# Side-chain swaps in a nanobody against a Rieske domain protein

The target is a Rieske (2Fe-2S) domain-containing protein from *Rhodopirellula sallentina*, a member of a family known for electron transfer.

Target sequence: MKDSIMSEYENVGKVSDFEENVGRAFSLGDRMVAVFRKGDDWYAIDDMCPHMGASLAEGHVEGTSVMCPWHAWRFCITDGTWEDNPRTKVDCFDVKVENDEVWVRPTPKSEPSDETA

The site is made of loops supported by strands, and includes target residues D46, M48–G53, W70, W82 and R87–D91. The binder is a 124-residue nanobody.

Starting sequence: QVQLQESGGGLVQPGGSLRLSCAASGRTSGLLYPGWFRQAPGKGREFVASIEWIGDGTDYTDSVKGRFTISRDNAKNTMYLQMNNLKPEDTATYYCARVFLYDYGDGYVPRPHWGQGTQVTVSS

In silico complex, binder last:
């Protein structure tokens, strides 16, 4: 089963390409992914705000919260939670850093092995 | 399941107009905002226009403001993109997108659904 699932990391640039609290959007397969840097910690969420499709990577980051630039919906960058309605979460993705390069796995974290609430 | 059908693309001269349609059918309950995206050869998919499901809010990427108008007919589950004063840089495959809330027990995850795309070619 593992061999039939394309679970792989894609390179999205160098650590130096990312500013603290400034998101960057990437088209990875059929997903748009927003990547955020917070010091040595890295987070990736679905870039498409479910309200009207705005890029969350262009949103304002405060703490672990990103605010959609169009209508101020707030999402937690660490777990995708829509803060005004926490039963709704956007997809999150795994990020790793190796040799100053940033890699994103475009398979959502919550997908295949556990029921997500 | 939800099905999205785009139509209205074609070949047009610079300065011309086209009107795109996107009809949704099948499972349409729970669909969120419609939008139009486009993808030129060798480039990533980019946002073009969106419209609120409730209310009358619209938004556009800067390069199409004043030339493109998004609208919808909720009774027909259809959205439209009126494209005027077309330019060669508007050449792309245009996709409609809807967002569906998937139920995972105690919560929901929004995910986009795309139509098959309709080609718009602007050339002299």
């Amino acid at each position: 089963m593992k061999d039939s699932i394309m679970s792989e990391y894609e390179n999205v640039g160098k650590v130096s390409d990312f500013e603290e609290n400034v998101g960057r959007a990437f088209s990875l397969g059929d997903r748009m992914v927003a990547v955020f840097r917070k010091g040595d910690d890295w987070y990736a969420i679905d870039d498409m705000c479910p309200h009207m499709g705005a890029s969350l990577a262009e949103g304002h980051v405060e703490g672990t919260s990103v605010m959609c630039p169009w209508h101020a919906w707030r999402f937690c960058i660490t777990d995708g939670t829509w803060e005004d309605n926490p039963r709704t979460k956007v997809d999150c993705f795994d990020v790793k850093v190796e040799n100053d390069e940033v890699w994103v796995r475009p398979t959502p974290k919550s997908e295949p092995s556990d029921e997500t609430a | 399941q939800v099905q999205l059908q785009e139509s209205g693309g074609g070949l047009v001269q610079p300065g011309g107009s086209l009107r795109l349609s996107c009809a949704a059918s099948g499972r349409t309950s729970g669909l969120l905002y419609p939008g139009w995206f486009r993808q030129a050869p060798g480039k990533g998919r980019e946002f073009v226009a969106s419209i609120e499901w409730i209310g009358d809010g619209t938004d556009y990427t800067d390069s199409v403001k004043g030339r493109f108008t998004i609208s919808r007919d909720n009774a027909k589950n259809t959205m439209y993109l009126q494209m005027n004063n077309l330019k060669p840089e508007d050449t792309a495959t245009y996709y409609c997108a809807r967002v569906f809330l998937y139920d995972y027990g105690d919560g929901y995850v929004p995910r986009p659904h795309w139509g098959q795309g309709t080609q718009v070619t602007v050339s002299s």

Numbering runs sequentially along each chain, not by an antibody scheme. All structures and binding effects are predictions from modelled interfaces, not measurements. Each variant is compared with the parent, the best design up to that point. Swaps always refer to the binder.

## E52T

The starting design cannot be placed reliably on the target, so E52 in CDR2 has no assignable contacts. With threonine, the variant ranks worse. Its placement is also uncertain, leaving the loss unexplained.

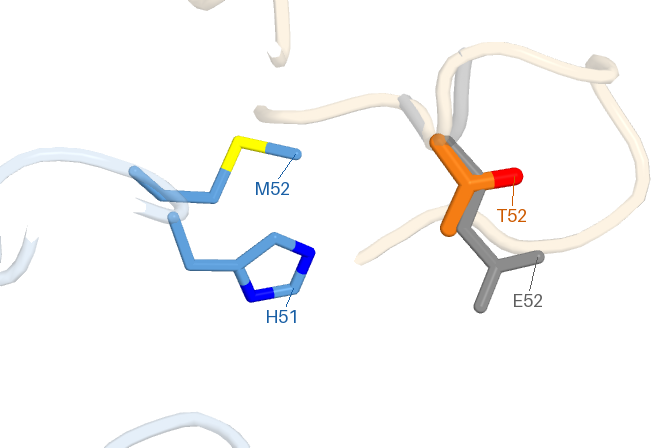
E52T near target H51 and M52, with the old binder laid onto the new pose (old side chain gray, new one orange, target residues blue). Throughout, dashed lines are the polar contacts of just the one model drawn; a bond that most other predictions lack is treated as absent in the text.

## Y33P

Y33 in CDR1 likewise has no known partners. Proline leaves predicted affinity about the same, and the binding mode remains unresolved.

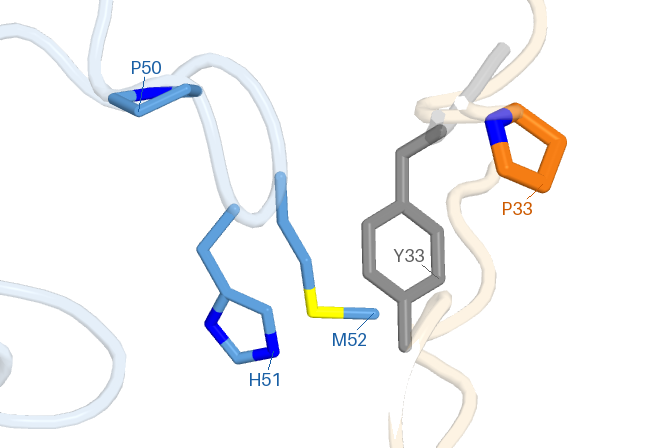
Y33P beside target P50, H51 and M52.

## L32R/D59R/P112E

These swaps put a new charge in each CDR of the still unplaced binder. The variant is inferior by the score. No dependable pose emerges to suggest why.

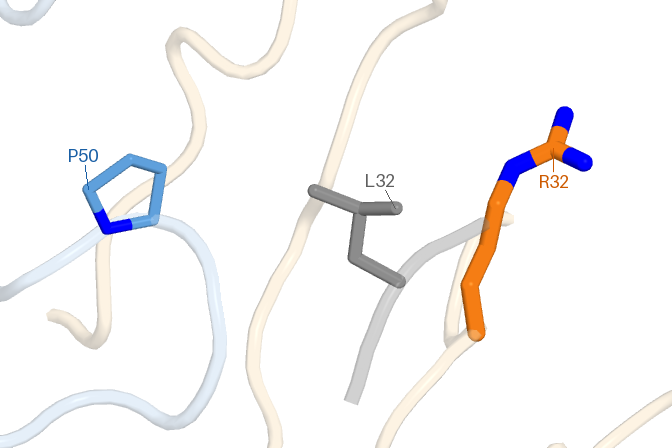
L32R beside target P50.

## P110F

P110 lies in CDR3, again without defined contacts. Phenylalanine is predicted to improve binding greatly, and this variant becomes the parent.

The binder now has a credible pose. F110 rests against target P50, W82, T88 and V90, and forms a backbone-to-backbone hydrogen bond with target K89. The ring probably suits this largely nonpolar patch, while removing proline frees a backbone NH that may help the chains pair.

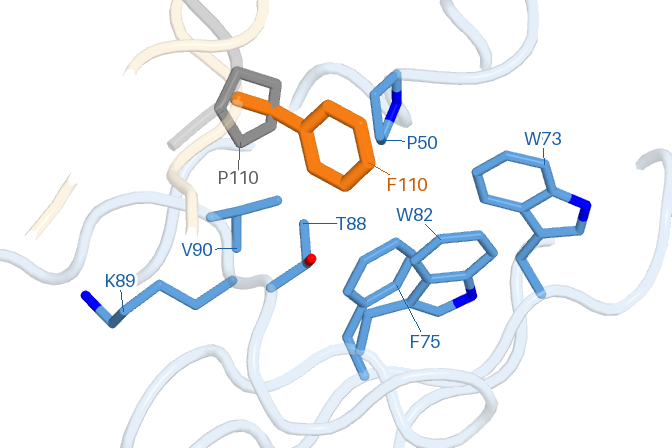
P110F among target P50, W73, F75, W82, T88, K89 and V90.

## S50F/Y104N/G105Y

In the parent, CDR2 residue S50 touches target M52 and hydrogen-bonds to its backbone. In CDR3, Y104 lies against target K89 and E111, while G105 has no lasting contact. The modelled interaction gets weaker.

F50 still meets target M52 but has no hydroxyl for the hydrogen bond. N104 and Y105 only graze the target, and binder D59 leaves target W70. These losses plausibly outweigh a new contact between binder R111 and target R31.

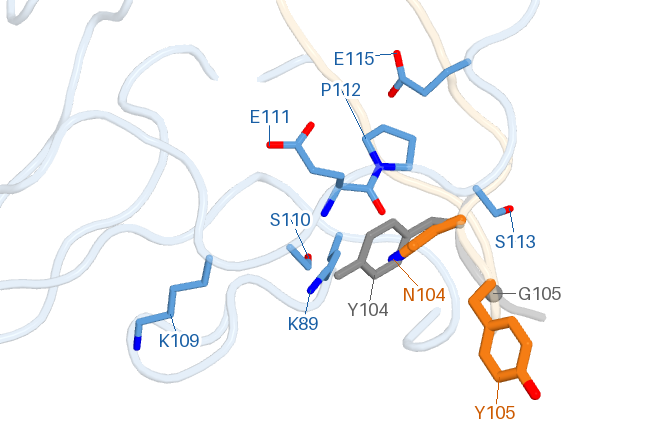
Y104N/G105Y near target K89, K109–S113 and E115.

## Y108E/R111Y

Both positions are in CDR3. Y108 pairs its backbone with target R87 and K89 and leans on target T88. R111 forms a salt bridge with target D91, though it also approaches the like-charged target R31. Predicted affinity is far lower.

The pose is no longer reliable. Losing the salt bridge or disturbing the backbone pairing could each be responsible.

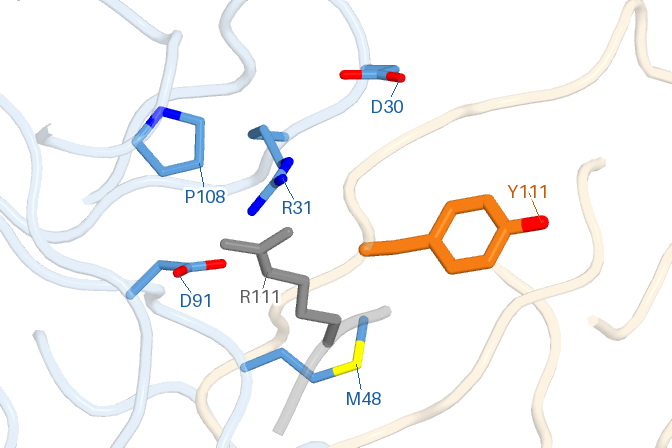
R111Y laid onto the earlier design's pose, near target D30, R31, M48, D91 and P108.

## S50Y/G105Y/F110R

This variant replaces S50, which bonds to target M52, the uncommitted G105, and F110, which covers the patch at target P50 and W82. It ranks much worse and cannot be placed with confidence. Arginine seems a poor match for that nonpolar surface, although either tyrosine may contribute.

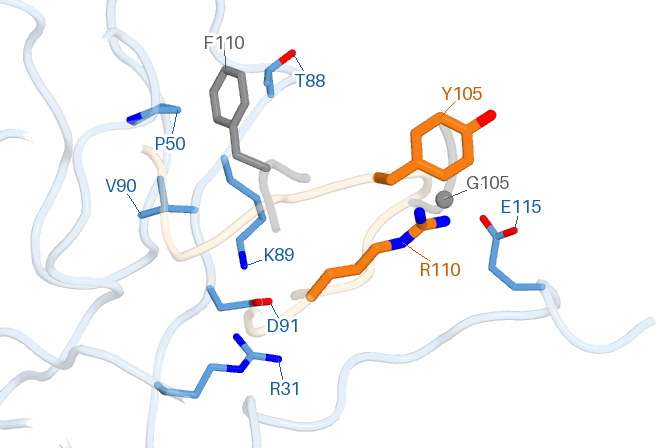
F110R/G105Y laid onto the earlier design's pose, near target R31, P50, T88–D91 and E115.

## P112V

P112 in CDR3 sits against target M48. The score is essentially unchanged, and the parent stays. Valine makes the same contact, suggesting that either small nonpolar residue serves here.

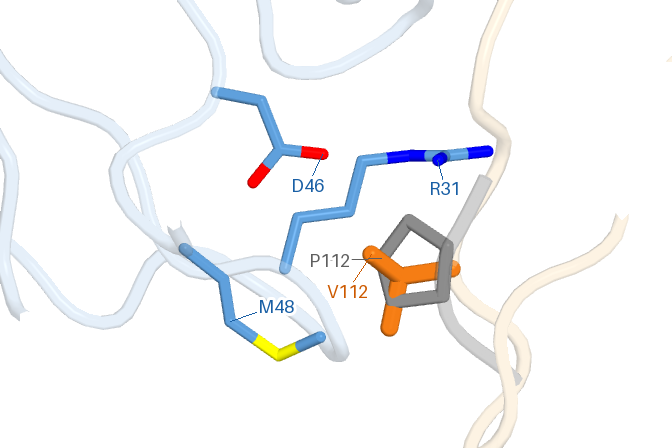
P112V beside target R31, D46 and M48.

## L32I

L32 in CDR1 just brushes target P50. The variant ranks about level with the parent and is not kept. I32 has no persistent contact, consistent with a peripheral position.

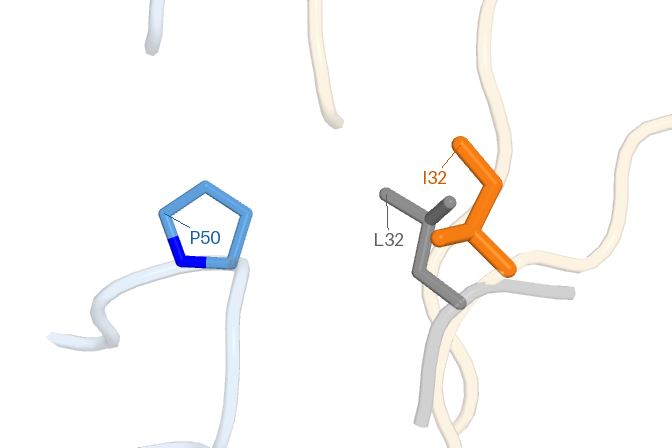
L32I beside target P50.

## Y108W/V109Q/F110G

These consecutive CDR3 residues run along target R87–V90, with V109 against target K89 and V90 and both its neighbours making backbone hydrogen bonds. The swaps are predicted to impair binding severely.

No trustworthy pose remains. Glycine removes the ring at 110 and glutamine makes 109 polar, so the segment may lose its nonpolar support, but the three effects cannot be separated.

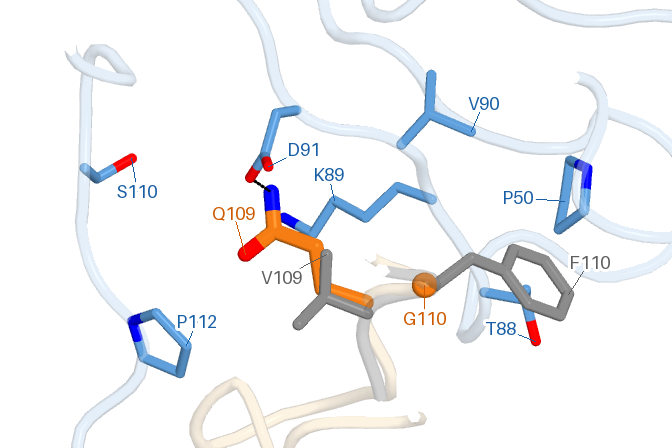
F110G/V109Q near target P50, T88–D91, S110 and P112.

## L32I/Y33F

In CDR1, L32 grazes target P50, and Y33 contacts target M48, M52 and G53. The pair is superior by the score and is carried forward.

I32 remains marginal, whereas F33 adds target P50 and H51 to the tyrosine's partners. In the framework, binder F37 reaches target M32, and binder R45 gains a backbone hydrogen bond with target S27. Since L32I alone is neutral, the gain likely comes from Y33F or the combination. Without its hydroxyl, the ring may settle more closely onto the loop.

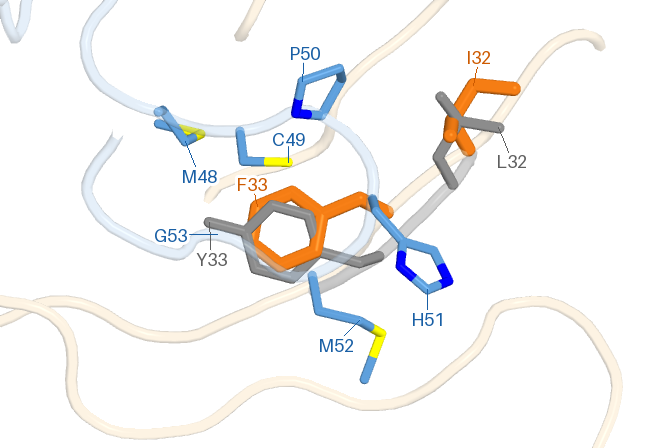
Y33F/L32I against target M48–G53.

## R27N/I51F/Y102S

R27 in CDR1 and Y102 in CDR3 touch the target's tail, at A117 and E115 respectively. I51 in CDR2 skims target M52. The modelled interaction becomes much weaker.

N27 and S102 lose hold of the tail, and F51 makes only glancing contacts. Although some contacts form elsewhere, binder F37, R45 and D59 leave target M32, S27 and W70. The whole binder may have shifted unfavorably.

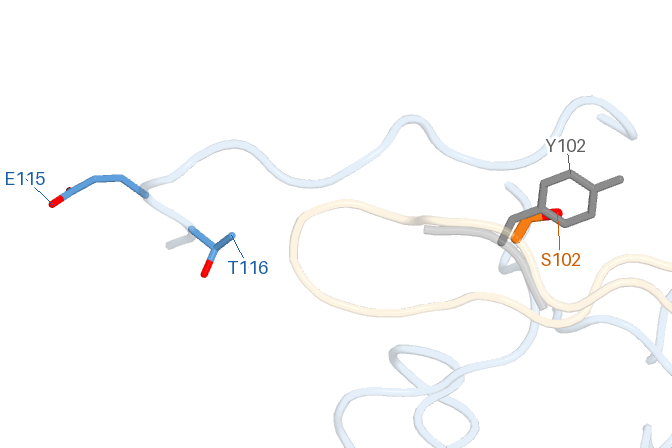
Y102S near target E115 and T116.

## F33L/D103V/F110I

F33 covers the target loop around M52, and F110 the patch at target W82. D103 in CDR3 sits beside the like-charged target D114. This variant ranks worse.

V103 removes that repulsion, pairs its backbone with target S113 and touches target T116 and A117. However, L33 makes no stable contact, and I110 keeps the bond to target K89 but loses target W82 and V90. The framework contacts with target M32 and S27 also go. Aliphatic side chains probably cover too little of the surface that the rings occupy.

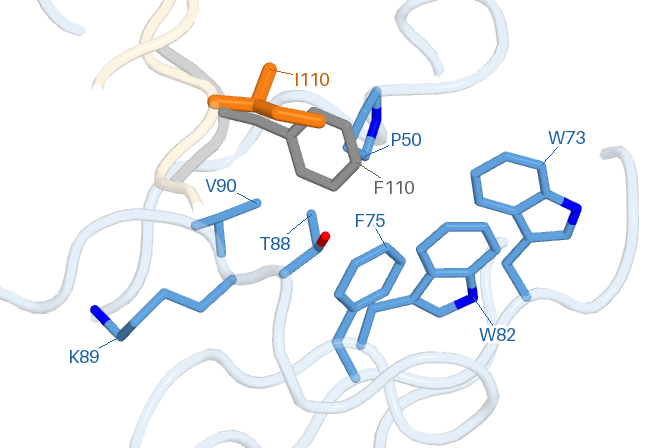
F110I among target P50, W73, F75, W82, T88, K89 and V90.

## V99R

V99 in CDR3 lies at the edge of contact with target M48 and P50. With arginine, predicted affinity is lower.

R99 itself looks well placed: it forms a salt bridge with target D46, hydrogen-bonds to the backbone of target M48, and lies against that residue and target P50. Meanwhile, binder R27, Y102 and Y108 lose their contacts with target A117, E115 and T88. In this setting, accommodating the long side chain may cost more than it returns.

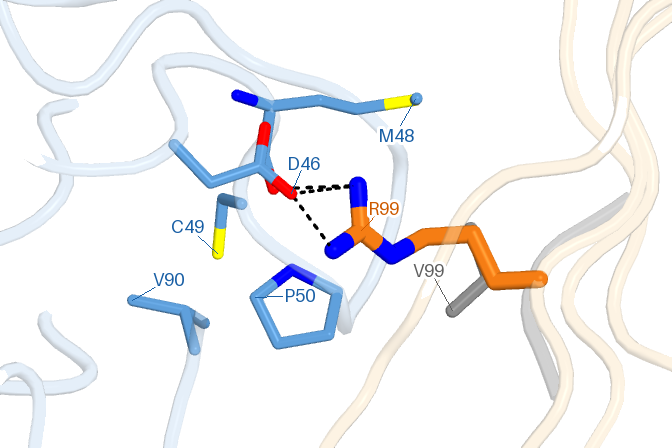
V99R near target D46, M48, C49, P50 and V90.

## P34T/V99R/P112V

P34 in CDR1 has no regular contact, V99 brushes target M48 and P50, and P112 touches target R31 and M48. Together the swaps are predicted to improve binding markedly, and all three enter the parent.

R99 makes the same bonds as in the single swap, V112 retains target M48, and T34 stays clear of the target. Elsewhere, only the contact of binder R27 with target A117 is lost. V99R alone is unfavorable and P112V is neutral on an earlier parent, so removing one or both prolines may let the loops accommodate arginine. P34T is never tested alone, and its share is unknown.

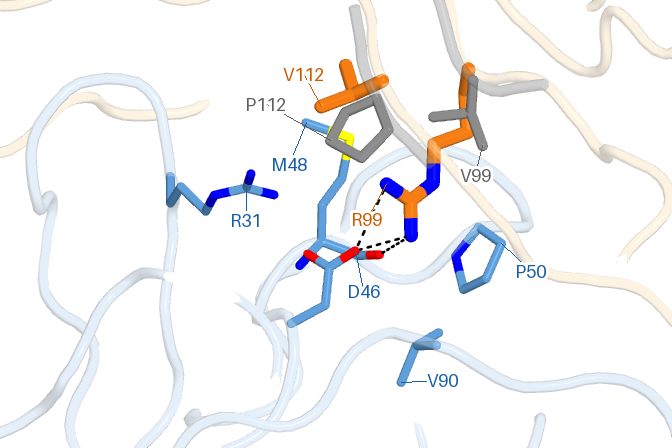
V99R/P112V near target R31, D46, M48, P50 and V90.

## I51Y/R99I/D106M

I51 skims target M52, R99 bonds to target D46 and M48, and D106 in CDR3 has a backbone hydrogen bond with target R87. The variant is far inferior by the score.

I99 still touches target M48 and P50 but loses both polar interactions, and Y51 and M106 make no lasting contact. Binder F33 also slips off target P50 and H51, and binder F37 off target M32. The missing polar anchors are a likely cause, though no single swap is isolated.

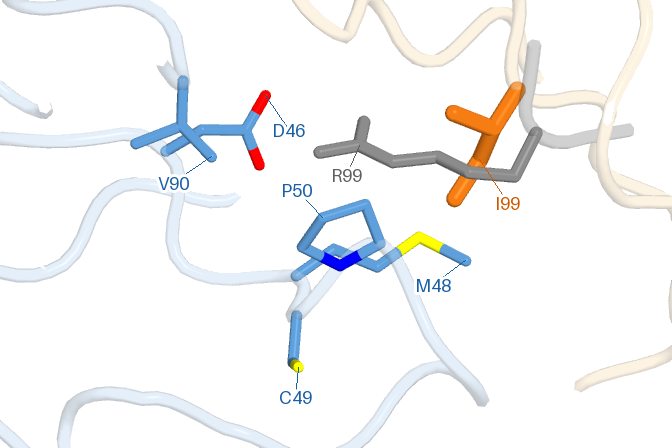
R99I near target D46, M48, C49, P50 and V90.

## The best design and what the target wants

The best design carries L32I/Y33F/P34T/V99R/P110F/P112V. It ranks far better than the start, and its interface is predicted with confidence.

Final sequence: QVQLQESGGGLVQPGGSLRLSCAASGRTSGLIFTGWFRQAPGKGREFVASIEWIGDGTDYTDSVKGRFTISRDNAKNTMYLQMNNLKPEDTATYYCARRFLYDYGDGYVFRVHWGQGTQVTVSS

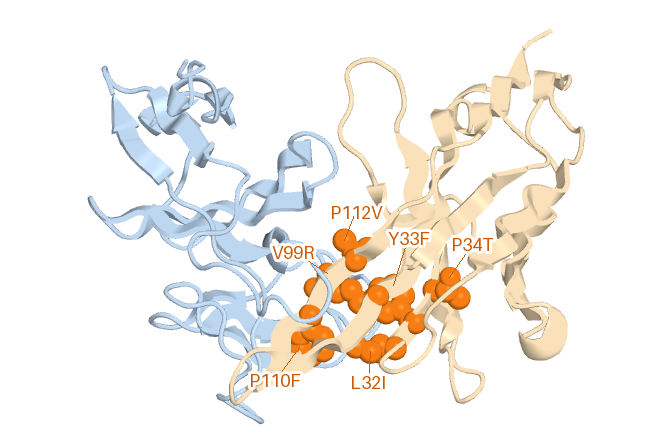
The final complex, with the target pale blue, the binder pale orange and side chains that differ from the start as orange spheres.

The predictions favor two aromatic anchors. Phenylalanine at binder position 110, the clearest single gain, covers target P50, W82, T88 and V90, and phenylalanine at 33 covers target M48 and P50–G53. Around them, the models favor backbone pairing of binder Y108 and F110 with target R87 and K89, and arginines at 99 and 111 facing target D46 and D91. The arginine at 99 is favored only in the company of T34 and V112.

The remaining support is mostly nonpolar. Binder F37, V112 and W114 meet target M48, binder F47 and D59 meet target W70, and the small hydroxyl-bearing binder S50 bonds to the backbone of target M52.

The predictions argue against replacing either ring with a smaller or charged side chain, giving up the salt bridges, or placing aromatics at binder positions 50 and 51. These cautions rest largely on variants with several swaps, so they are less certain for any one position.